# Design review: a minibinder against a CGNR zinc finger protein

The target was a zinc finger CGNR domain-containing protein from Actinomycetes: MGGEPLVALDLADTLLLAAQPPVDLIDSPAAGATWWTVQAARLPEGPTPSLEATRALRAAIRDVLDAHLAGRPPLDTSIEDINAAAAAVPTSPRIVRTRTGIATQTRWHTEQGGNAALAALARETIELLASPERLATLRRCANPSCSMLFLAATKRRTWCAANVCGNRVRVARHYERTRGENKNP

The starting design was a 69-residue minibinder: MTLPELLLEELRGASRRERQDQLALANEARRRLPPSASDEELAQFMLERHAGDPHAARVYRRIRDALRR

In silico complex, binder last:
């Protein structure tokens, strides 16, 4: 299973267009805040992005990834939005002392008001696009009721995860069958 | 602590699949509950949804109990 931990890809996958109806996992400020909180260990410290900014960056990231898979150019505005998000929080390397010696650390410069979490996802997207080897492993799940994108660790991998797709069938069955049209809540 | 912070603690080592599953279930819970529902009520709903999965039920029981103080 490819499990590559790009937060930008996880953001792109918050929109499940193949579901009926389509599902947006960040469809409220509370849902967005929860999503960012779950990602926190993989992100620079900083304030939670607004829902609006999150969805705007998601749209740009989705466009450039979909364009790659479709063999089409991305929208100029998507490129501009990703570049602007990355540029809003410049970075620099630094040396830090550790218990066992020295290490490097990325410093995120938020003094000018940009959001470090959005910049981190924008940087991940730029770095993925700049890596032909990694980008070539980008796939869409073969399950037609799933729209998840993933990076395939092996060439034979065609689904994002069997348990996820199977679990979604069980969750959908429970969720749908309690509406008043069937027989209960 | 809030439900997102407690969930983060419980999902610290979770796979991408597990994280997305929990977010989808949490969003379903928020849609099914009144907007005024507390984080504790949301956690209780999630616990009930995981009743057939002992590992997941333990996670949401810990979250609910933490929210009760």
């Amino acid at each position: 299973m490819g499990g590559e931990p790009l937060v930008a890809l996880d953001l792109a996958d918050t929109l499940l267009l193949a579901a009926q109806p389509p599902v947006d996992l960040i469809d409220s400020p509370a849902a967005g805040a929860t999503w960012w909180t779950v990602q926190a260990a993989r992100l620079p410290e900083g304030p939670t992005p607004s829902l609006e900014a999150t969805r705007a960056l998601r749209a740009a990231i989705r466009d450039v990834l979909d364009a790659h898979l479709a063999g089409r150019p991305p929208l100029d505005t998507s490129i501009e939005d990703i570049n602007a998000a990355a540029a809003a929080v410049p970075t620099s390397p630094r040396i830090v002392r550790t218990r066992t010696g020295i290490a490097t650390q990325t410093r995120w410069h938020t003094e000018q008001g940009g959001n470090a979490a959005l910049a981190a996802l924008a940087r991940e997207t730029i770095e993925l696009l700049a890596s032909p080897e990694r980008l070539a492993t980008l796939r869409r799940c073969a399950n037609p009721s799933c729209s998840m994108l993933f990076l395939a660790a092996t060439k034979r991998r065609t689904w994002c995860a069997a348990n996820v797709c199977g679990n979604r069938v069980r969750v959908a069955r429970h969720y749908e069958r309690t509406r008043g049209e069937n027989k209960n809540p | 602590m809030t439900l997102p912070e407690l969930l983060l603690e419980e999902l610290r080592g979770a796979s991408r699949r597990e994280r997305q599953d929990q977010l989808a279930l949490a969003n379903e819970a928020r849609r099914r509950l009144p907007p005024s529902a507390s984080d504790e009520e949301l956690a209780q709903f999630m616990l009930e949804r995981h009743a057939g999965d002992p590992h997941a039920a333990r996670v949401y029981r810990r979250i609910r109990d933490a929210l009760r103080r």

The site combined an acidic patch (target Asp10 and Asp13), a loop carrying Leu25 and Asp27, and a helical face bearing Thr34 and Val38. From the binder's first helix, Pro4 rested on target Thr34 and Leu8 on target Val38. From its second, Arg16 formed salt bridges with the acidic patch, lay against target Met148 and hydrogen-bonded to the backbone of target Leu149. Further along, binder Asn27 bonded to the backbone of target Leu25, and binder Arg31 paired with target Asp27.

All structures and outcomes here were computed, and none was measured in an experiment.

## Trial 1: R16L

Carrying R16L, the design was predicted to bind far more weakly than the running best, which was the starting design. Leucine removed the positive charge that this second-helix position had offered target Asp10 and Asp13, along with the hydrogen-bonding group. The variant could not be placed reliably on the target, so these losses are only an inferred cause.

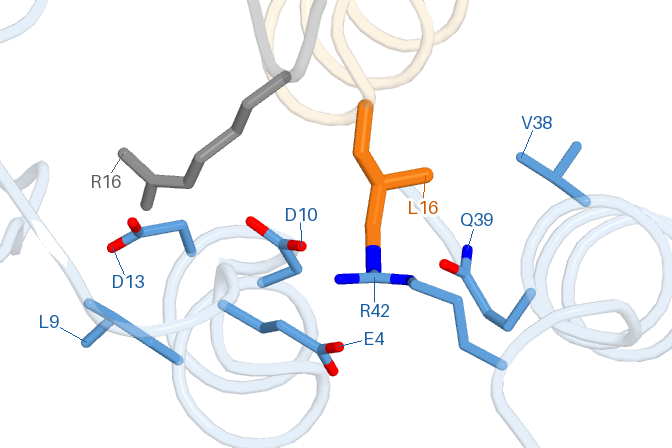
R16L near target Asp10 and Asp13, with the old side chain in gray, the new one in orange and target residues in blue. Each close-up shows one of several predicted models, with close polar atoms joined by dashes; the text follows the consensus of the predictions, so the two can differ.

## Trial 2: R16T

The R16T variant's predicted affinity decreased sharply, and again no dependable pose emerged. Threonine is polar, but short and uncharged. Together with the leucine result, this suggested that the target's acidic patch needed arginine's reach and charge, and Arg16 was retained.

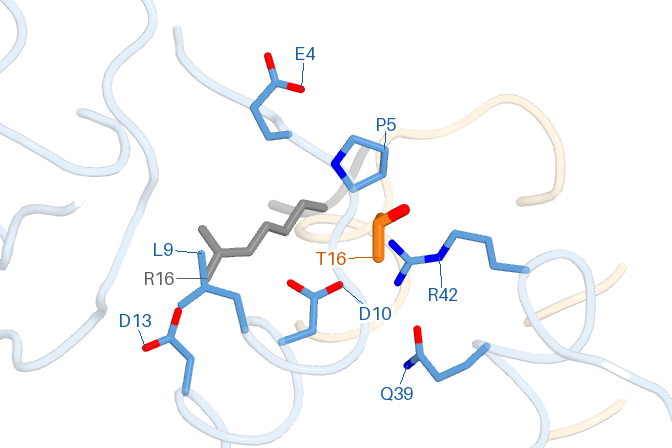
R16T laid onto the earlier design's pose, near target Asp10, Asp13 and Arg42.

## Trial 3: L8A

Modelling placed L8A far above the running best. In the first helix, leucine had leaned on target Val38, whereas alanine met target Thr37. The pose shifted, binder Arg19 gained a salt bridge to target Asp10, and binder Arg30 gained a hydrogen bond to target Thr34. The bulky leucine had probably kept the second helix from seating fully. L8A was carried forward.

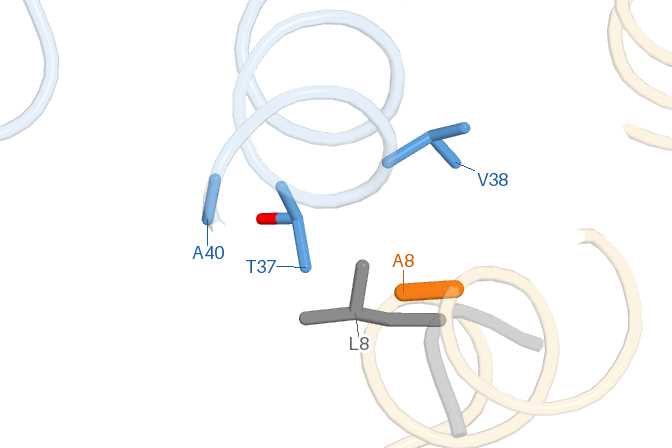
L8A beside target Thr37, Val38 and Ala40.

## Trial 4: E28N

With E28N, the design was expected to be a weaker binder than the running best. Binder Glu28, in the second helix, had only grazed target Tyr175 and Arg179, while asparagine settled against target Thr178. Binder Leu23 picked up target Val38, but binder Arg30 lost its hydrogen bond to target Thr34. That loss, or the removal of a negative charge near Arg179, may have outweighed the new packing.

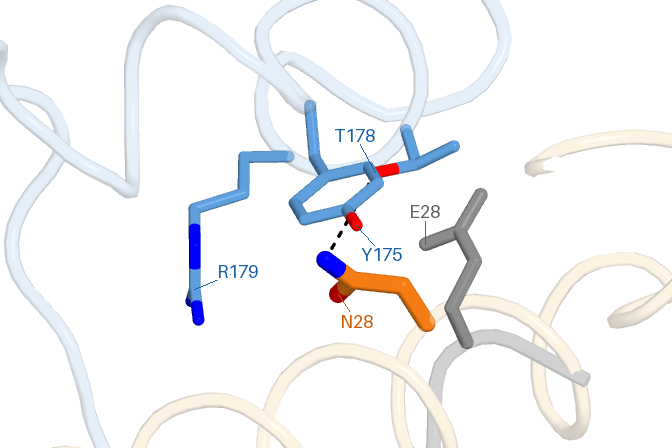
E28N with target Tyr175, Thr178 and Arg179.

## Trial 5: R30H

The R30H variant's computed affinity was roughly maintained. Histidine preserved this second-helix position's contact with target Ala30 and hydrogen bond to Thr34, and also touched Ala31. Binder Leu7 and Leu23 reached target Val38, and binder Asn27 leaned on target Leu25, but the salt bridge from binder Arg31 to target Asp27 disappeared. Gains and losses apparently balanced, and the edit was not kept.

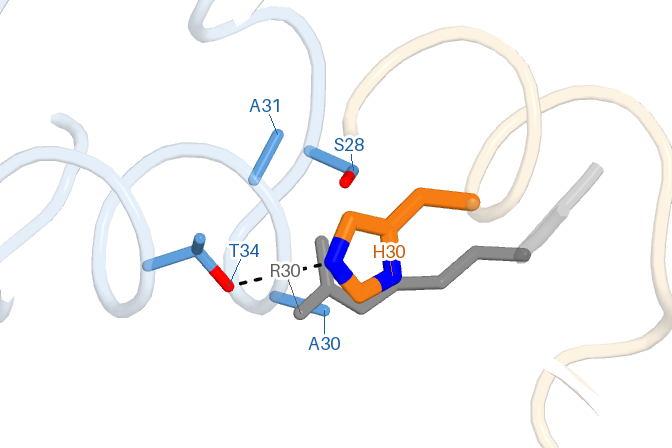
R30H beside target Ala30, Ala31 and Thr34.

## Trial 6: N27G

Prediction put N27G below the running best. Binder Asn27 had hydrogen-bonded to the backbone of target Leu25, and glycine made no lasting contact. The pose shifted, with binder Leu23 meeting target Val38. The missing bond was a likely cause, and glycine's flexibility may also have loosened the second helix.

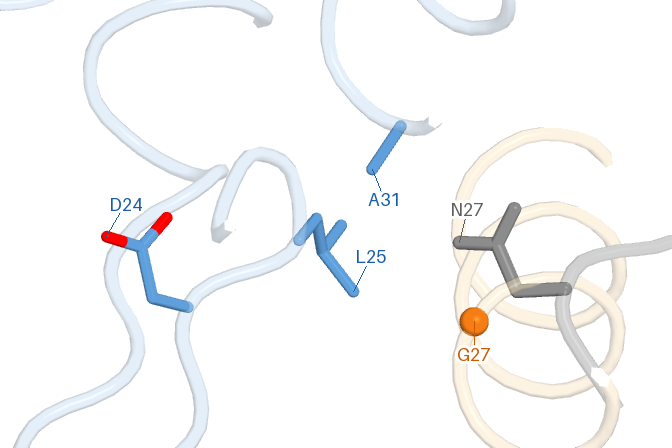
N27G near target Asp24, Leu25 and Ala31.

## Trial 7: E28Y

Carrying E28Y, the binder was predicted to be weaker than the running best. Tyrosine traded glutamate's glancing contact with target Tyr175 and Arg179 for packing against Thr178. Binder Leu7 also met target Val38, binder Arg17 met target Asn167, and binder Asp21 paired with target Arg170. These gains did not explain the decline. Both replacements of Glu28 removed its charge, which may have mattered more than its light contacts implied.

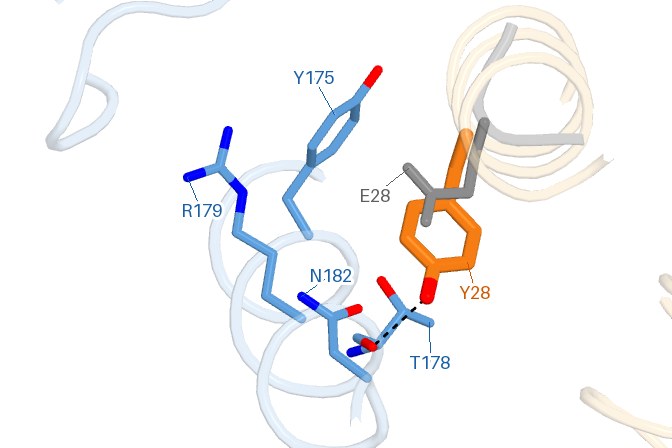
E28Y with target Tyr175, Thr178, Arg179 and Asn182.

## Trial 8: P4N

The P4N variant's modelled affinity stayed about the same. Early in the first helix, asparagine kept proline's contacts with target Thr34 and Thr37 and added a hydrogen bond to Thr34. Binder Leu23 reached target Leu25, and binder Asn27 reached target Ala31. The new bond may have done little more than replace one to water. The running best kept Pro4.

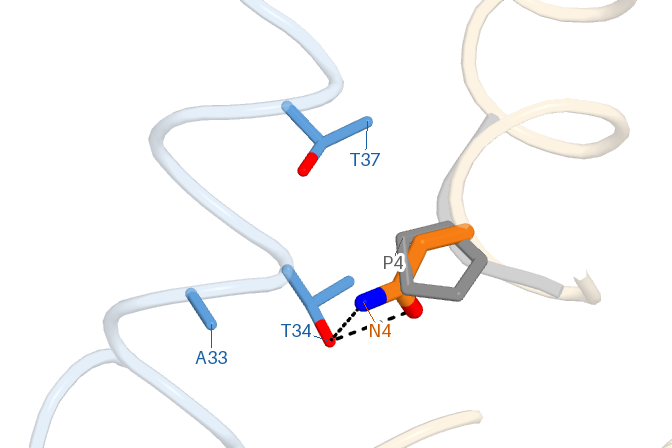
P4N beside target Ala33, Thr34 and Thr37.

## Trial 9: L11A

Computation ranked L11A above the running best. Binder Leu11 had pressed against target Val38, which alanine only brushed. Binder Asn27 gained contact with target Ala31, while binder Arg16 lost its packing against target Asp10 but kept the salt bridge. As at position 8, trimming a first-helix leucine beside Val38 may have let the binder sit more comfortably. The running best now carried L8A and L11A.

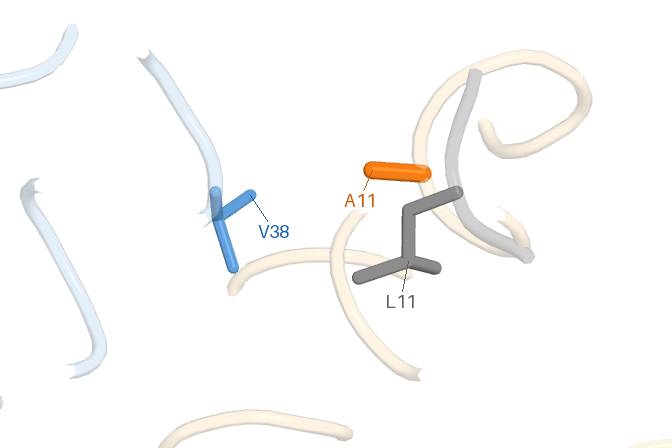
L11A next to target Val38.

## Trial 10: R19K

With R19K, the design was expected to bind about as well as the running best. Lysine kept the second helix's salt bridge from this position to target Asp10 and added a hydrogen bond to target Gln39. Like arginine, it sat close to the positive charge of target Arg42. Either basic side chain appeared to serve, and Arg19 stayed.

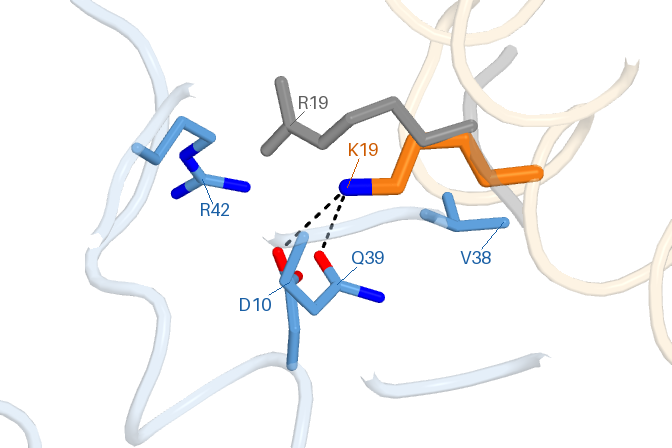
R19K among target Asp10, Gln39 and Arg42.

## Trial 11: L23F

The L23F variant's predicted affinity decreased. Midway along the second helix, leucine had nestled against target Thr34 and Trp35, and phenylalanine extended that contact to Leu25 and Ile26. Binder Arg16, Arg17 and Ala24 gained contacts too. However, binder Gln20 came away from target Leu16 and Leu25, and binder Asn27 from target Ala31. The larger ring probably made room for itself at its neighbours' expense.

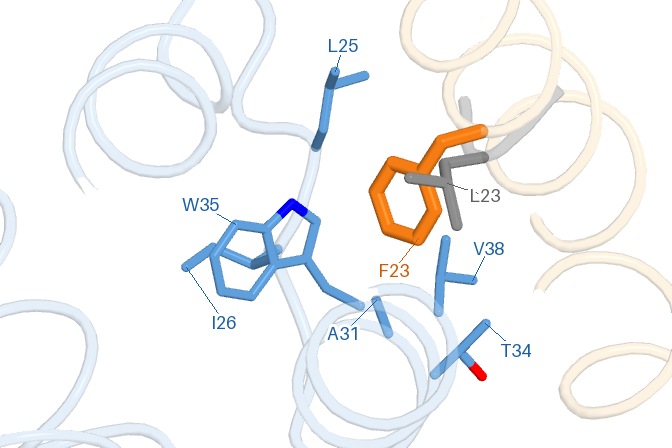
L23F among target Leu25, Ile26, Thr34 and Trp35.

## Trial 12: N27K

Modelling placed N27K far below the running best. Asparagine had engaged the backbone of target Leu25 and touched target Ala31. Lysine instead formed salt bridges with target Asp10 and Asp13, with the binder in a different pose. The added charge may have been drawn to the patch that binder Arg16 had occupied, giving a poorer overall fit.

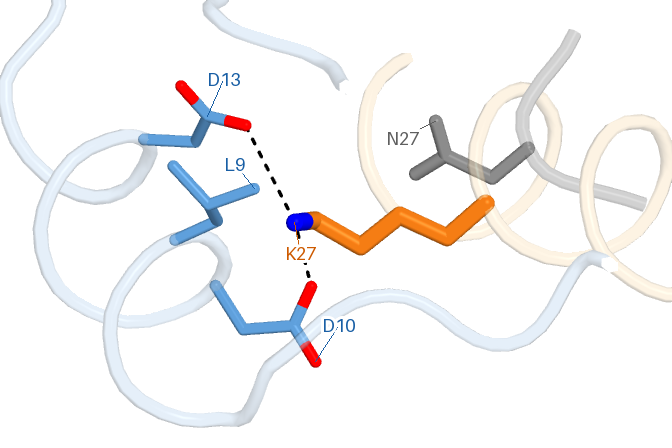
N27K with the old binder laid onto the new pose, near target Leu9, Asp10 and Asp13.

## Trial 13: N27D

Carrying N27D, the design was predicted to be a far weaker binder than the running best. Aspartate resembles asparagine in size, but cannot donate the same hydrogen bond, and it put a negative charge beside target Asp27. Binder Gln20 lost target Leu16 and binder Arg30 lost target Ala30, although binder Arg16, Arg17 and Leu23 found new packing. Repulsion and the lost bond to target Leu25 probably both contributed.

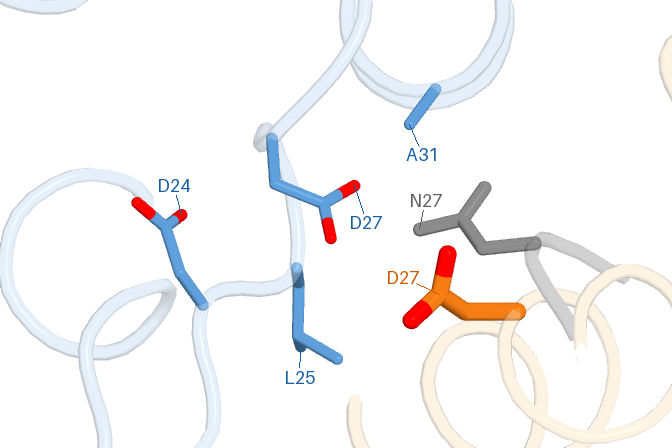
N27D near target Asp24, Leu25 and Asp27.

## Trial 14: P4Q

The P4Q variant's computed affinity fell steeply. Glutamine touched target Thr34 and Thr37, as proline had, and hydrogen-bonded to both. On the second helix, however, binder Asn27 and Arg30 lost their packing against target Ala31 and Ala30, and binder Arg31 lost its salt bridge to target Asp27. Since the shorter asparagine had been tolerated in the previous running best, glutamine's extra length may have disturbed this end of the interface.

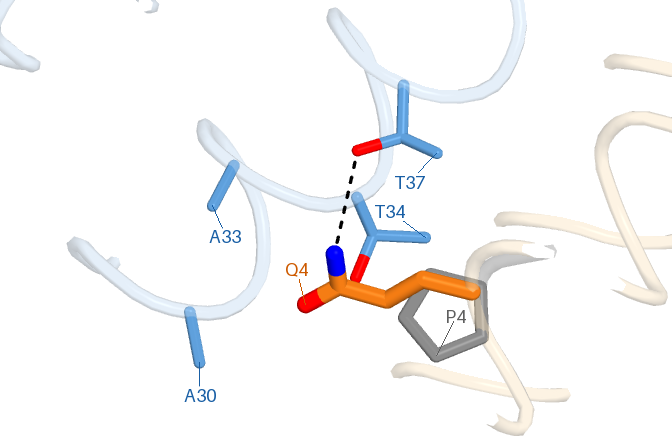
P4Q beside target Ala30, Thr34 and Thr37.

## Trial 15: N27R

Prediction put N27R below the running best. Arginine bonded to the backbone of target Asp24 in place of Leu25, lay along Leu25 and formed a salt bridge with target Asp27. Binder Leu23 gained target Val38, but binder Gln20 and Arg30 lost target Leu16 and Ala30, respectively. Despite its complementary charge, the long side chain seemed to fit this loop less well than asparagine.

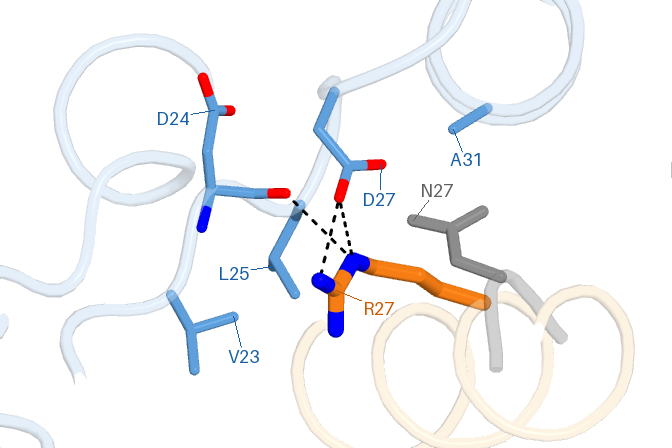
N27R with target Asp24, Leu25 and Asp27.

## Trial 16: R17E

With R17E, the binder was expected to be far weaker than the running best. Binder Arg17, in the second helix, had lain against target Cys146, Met148 and Arg168, despite sharing a charge with the last. Glutamate might have paired with Arg168, but it held no consistent contact and the binder adopted another pose. Arginine's packing, or its charge near the acidic patch, was probably worth more than relief from the repulsion.

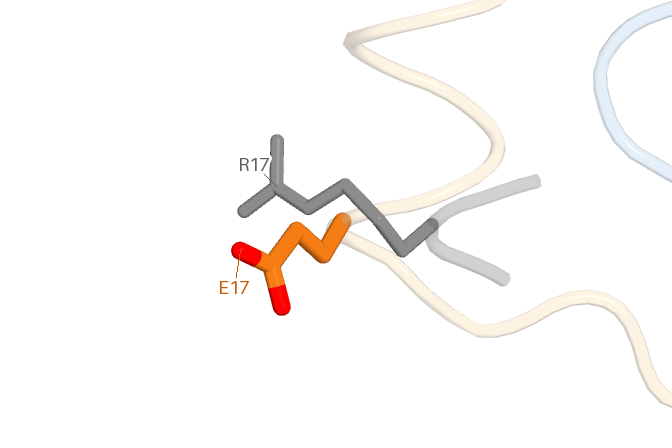
R17E with the old binder laid onto the new pose and no target residue close enough to be drawn.

## Trial 17: P4R

The P4R variant's modelled affinity decreased. Arginine kept proline's contacts with target Thr34 and Thr37, added Ala33 and hydrogen-bonded to Thr34. Meanwhile, binder Leu23 left target Thr34 and Trp35 for Leu25, and binder Gln20 lost target Leu16. As with glutamine, a long side chain here appeared to gain local contacts while unsettling the second helix.

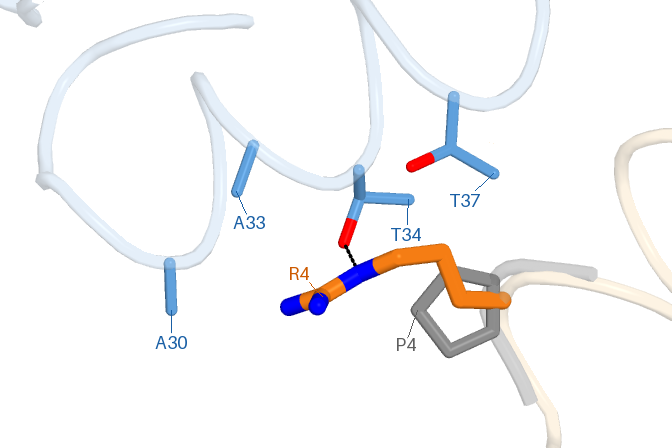
P4R beside target Ala33, Thr34 and Thr37.

## Trial 18: D53G

Computation placed D53G about level with the running best. Neither aspartate nor glycine at this binder loop position made a persistent contact with the target, which probably explains the indifference. Binder Ala8 gained contact with target Thr37 without evident benefit, and the edit was not carried forward.

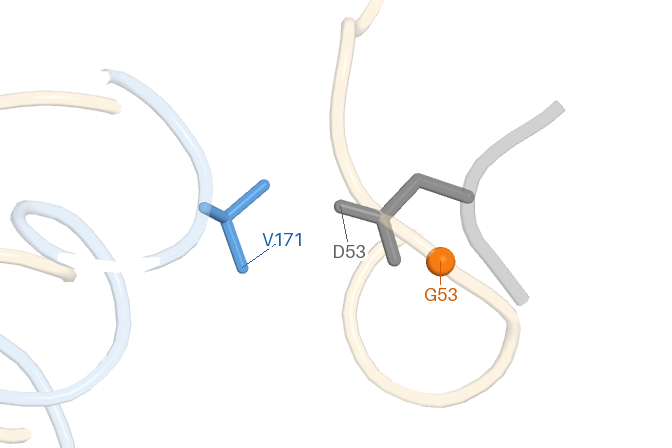
D53G with target Val171.

## The final design

The best design overall carried L8A and L11A and was predicted to bind far better than the start: MTLPELLAEEARGASRRERQDQLALANEARRRLPPSASDEELAQFMLERHAGDPHAARVYRRIRDALRR

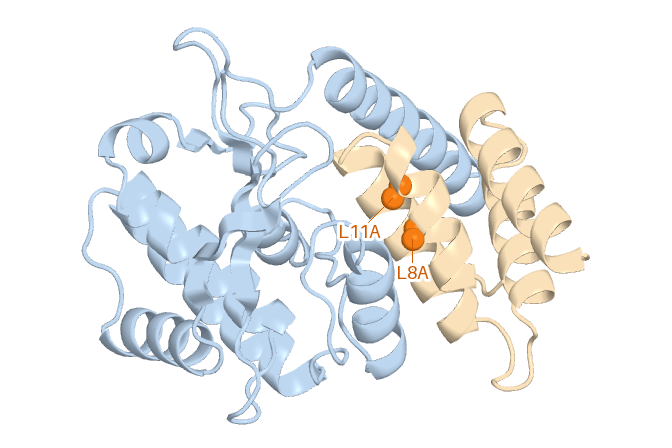
The final complex, with the target in pale blue, the binder in pale orange and the side chains changed by L8A and L11A as orange spheres.

## What this target wants from a binder

The predictions favored an interface carried mainly by the binder's second helix, with positive charge facing target Asp10 and Asp13. Binder position 16 needed arginine among the residues tried, while position 19 accepted arginine or lysine. Binder Arg17 was worth keeping against target Cys146, Met148 and Arg168, even beside a like charge.

Further along, the predictions favored leucine over phenylalanine at binder position 23, against target Thr34 and Trp35. Binder Asn27, a compact, neutral partner for the backbone of target Leu25, outperformed every replacement. Position 30 accepted arginine or histidine, both bonding to target Thr34. Binder Gln20 and Arg31 were never edited, but the contact between Gln20 and target Leu16 vanished in several poorer variants, and Arg31 supplied a salt bridge to target Asp27.

On the first helix, the predictions favored small side chains: alanine at positions 8 and 11 near target Val38, and proline or asparagine at position 4. They argued against leucine at 8 and 11, long side chains at 4, an uncharged residue at 16, glutamate at 17, glycine or a charge at 27, and replacing Glu28 with the neutral residues tried. Extra contacts alone were a poor guide, and often came at the cost of those the second helix already made.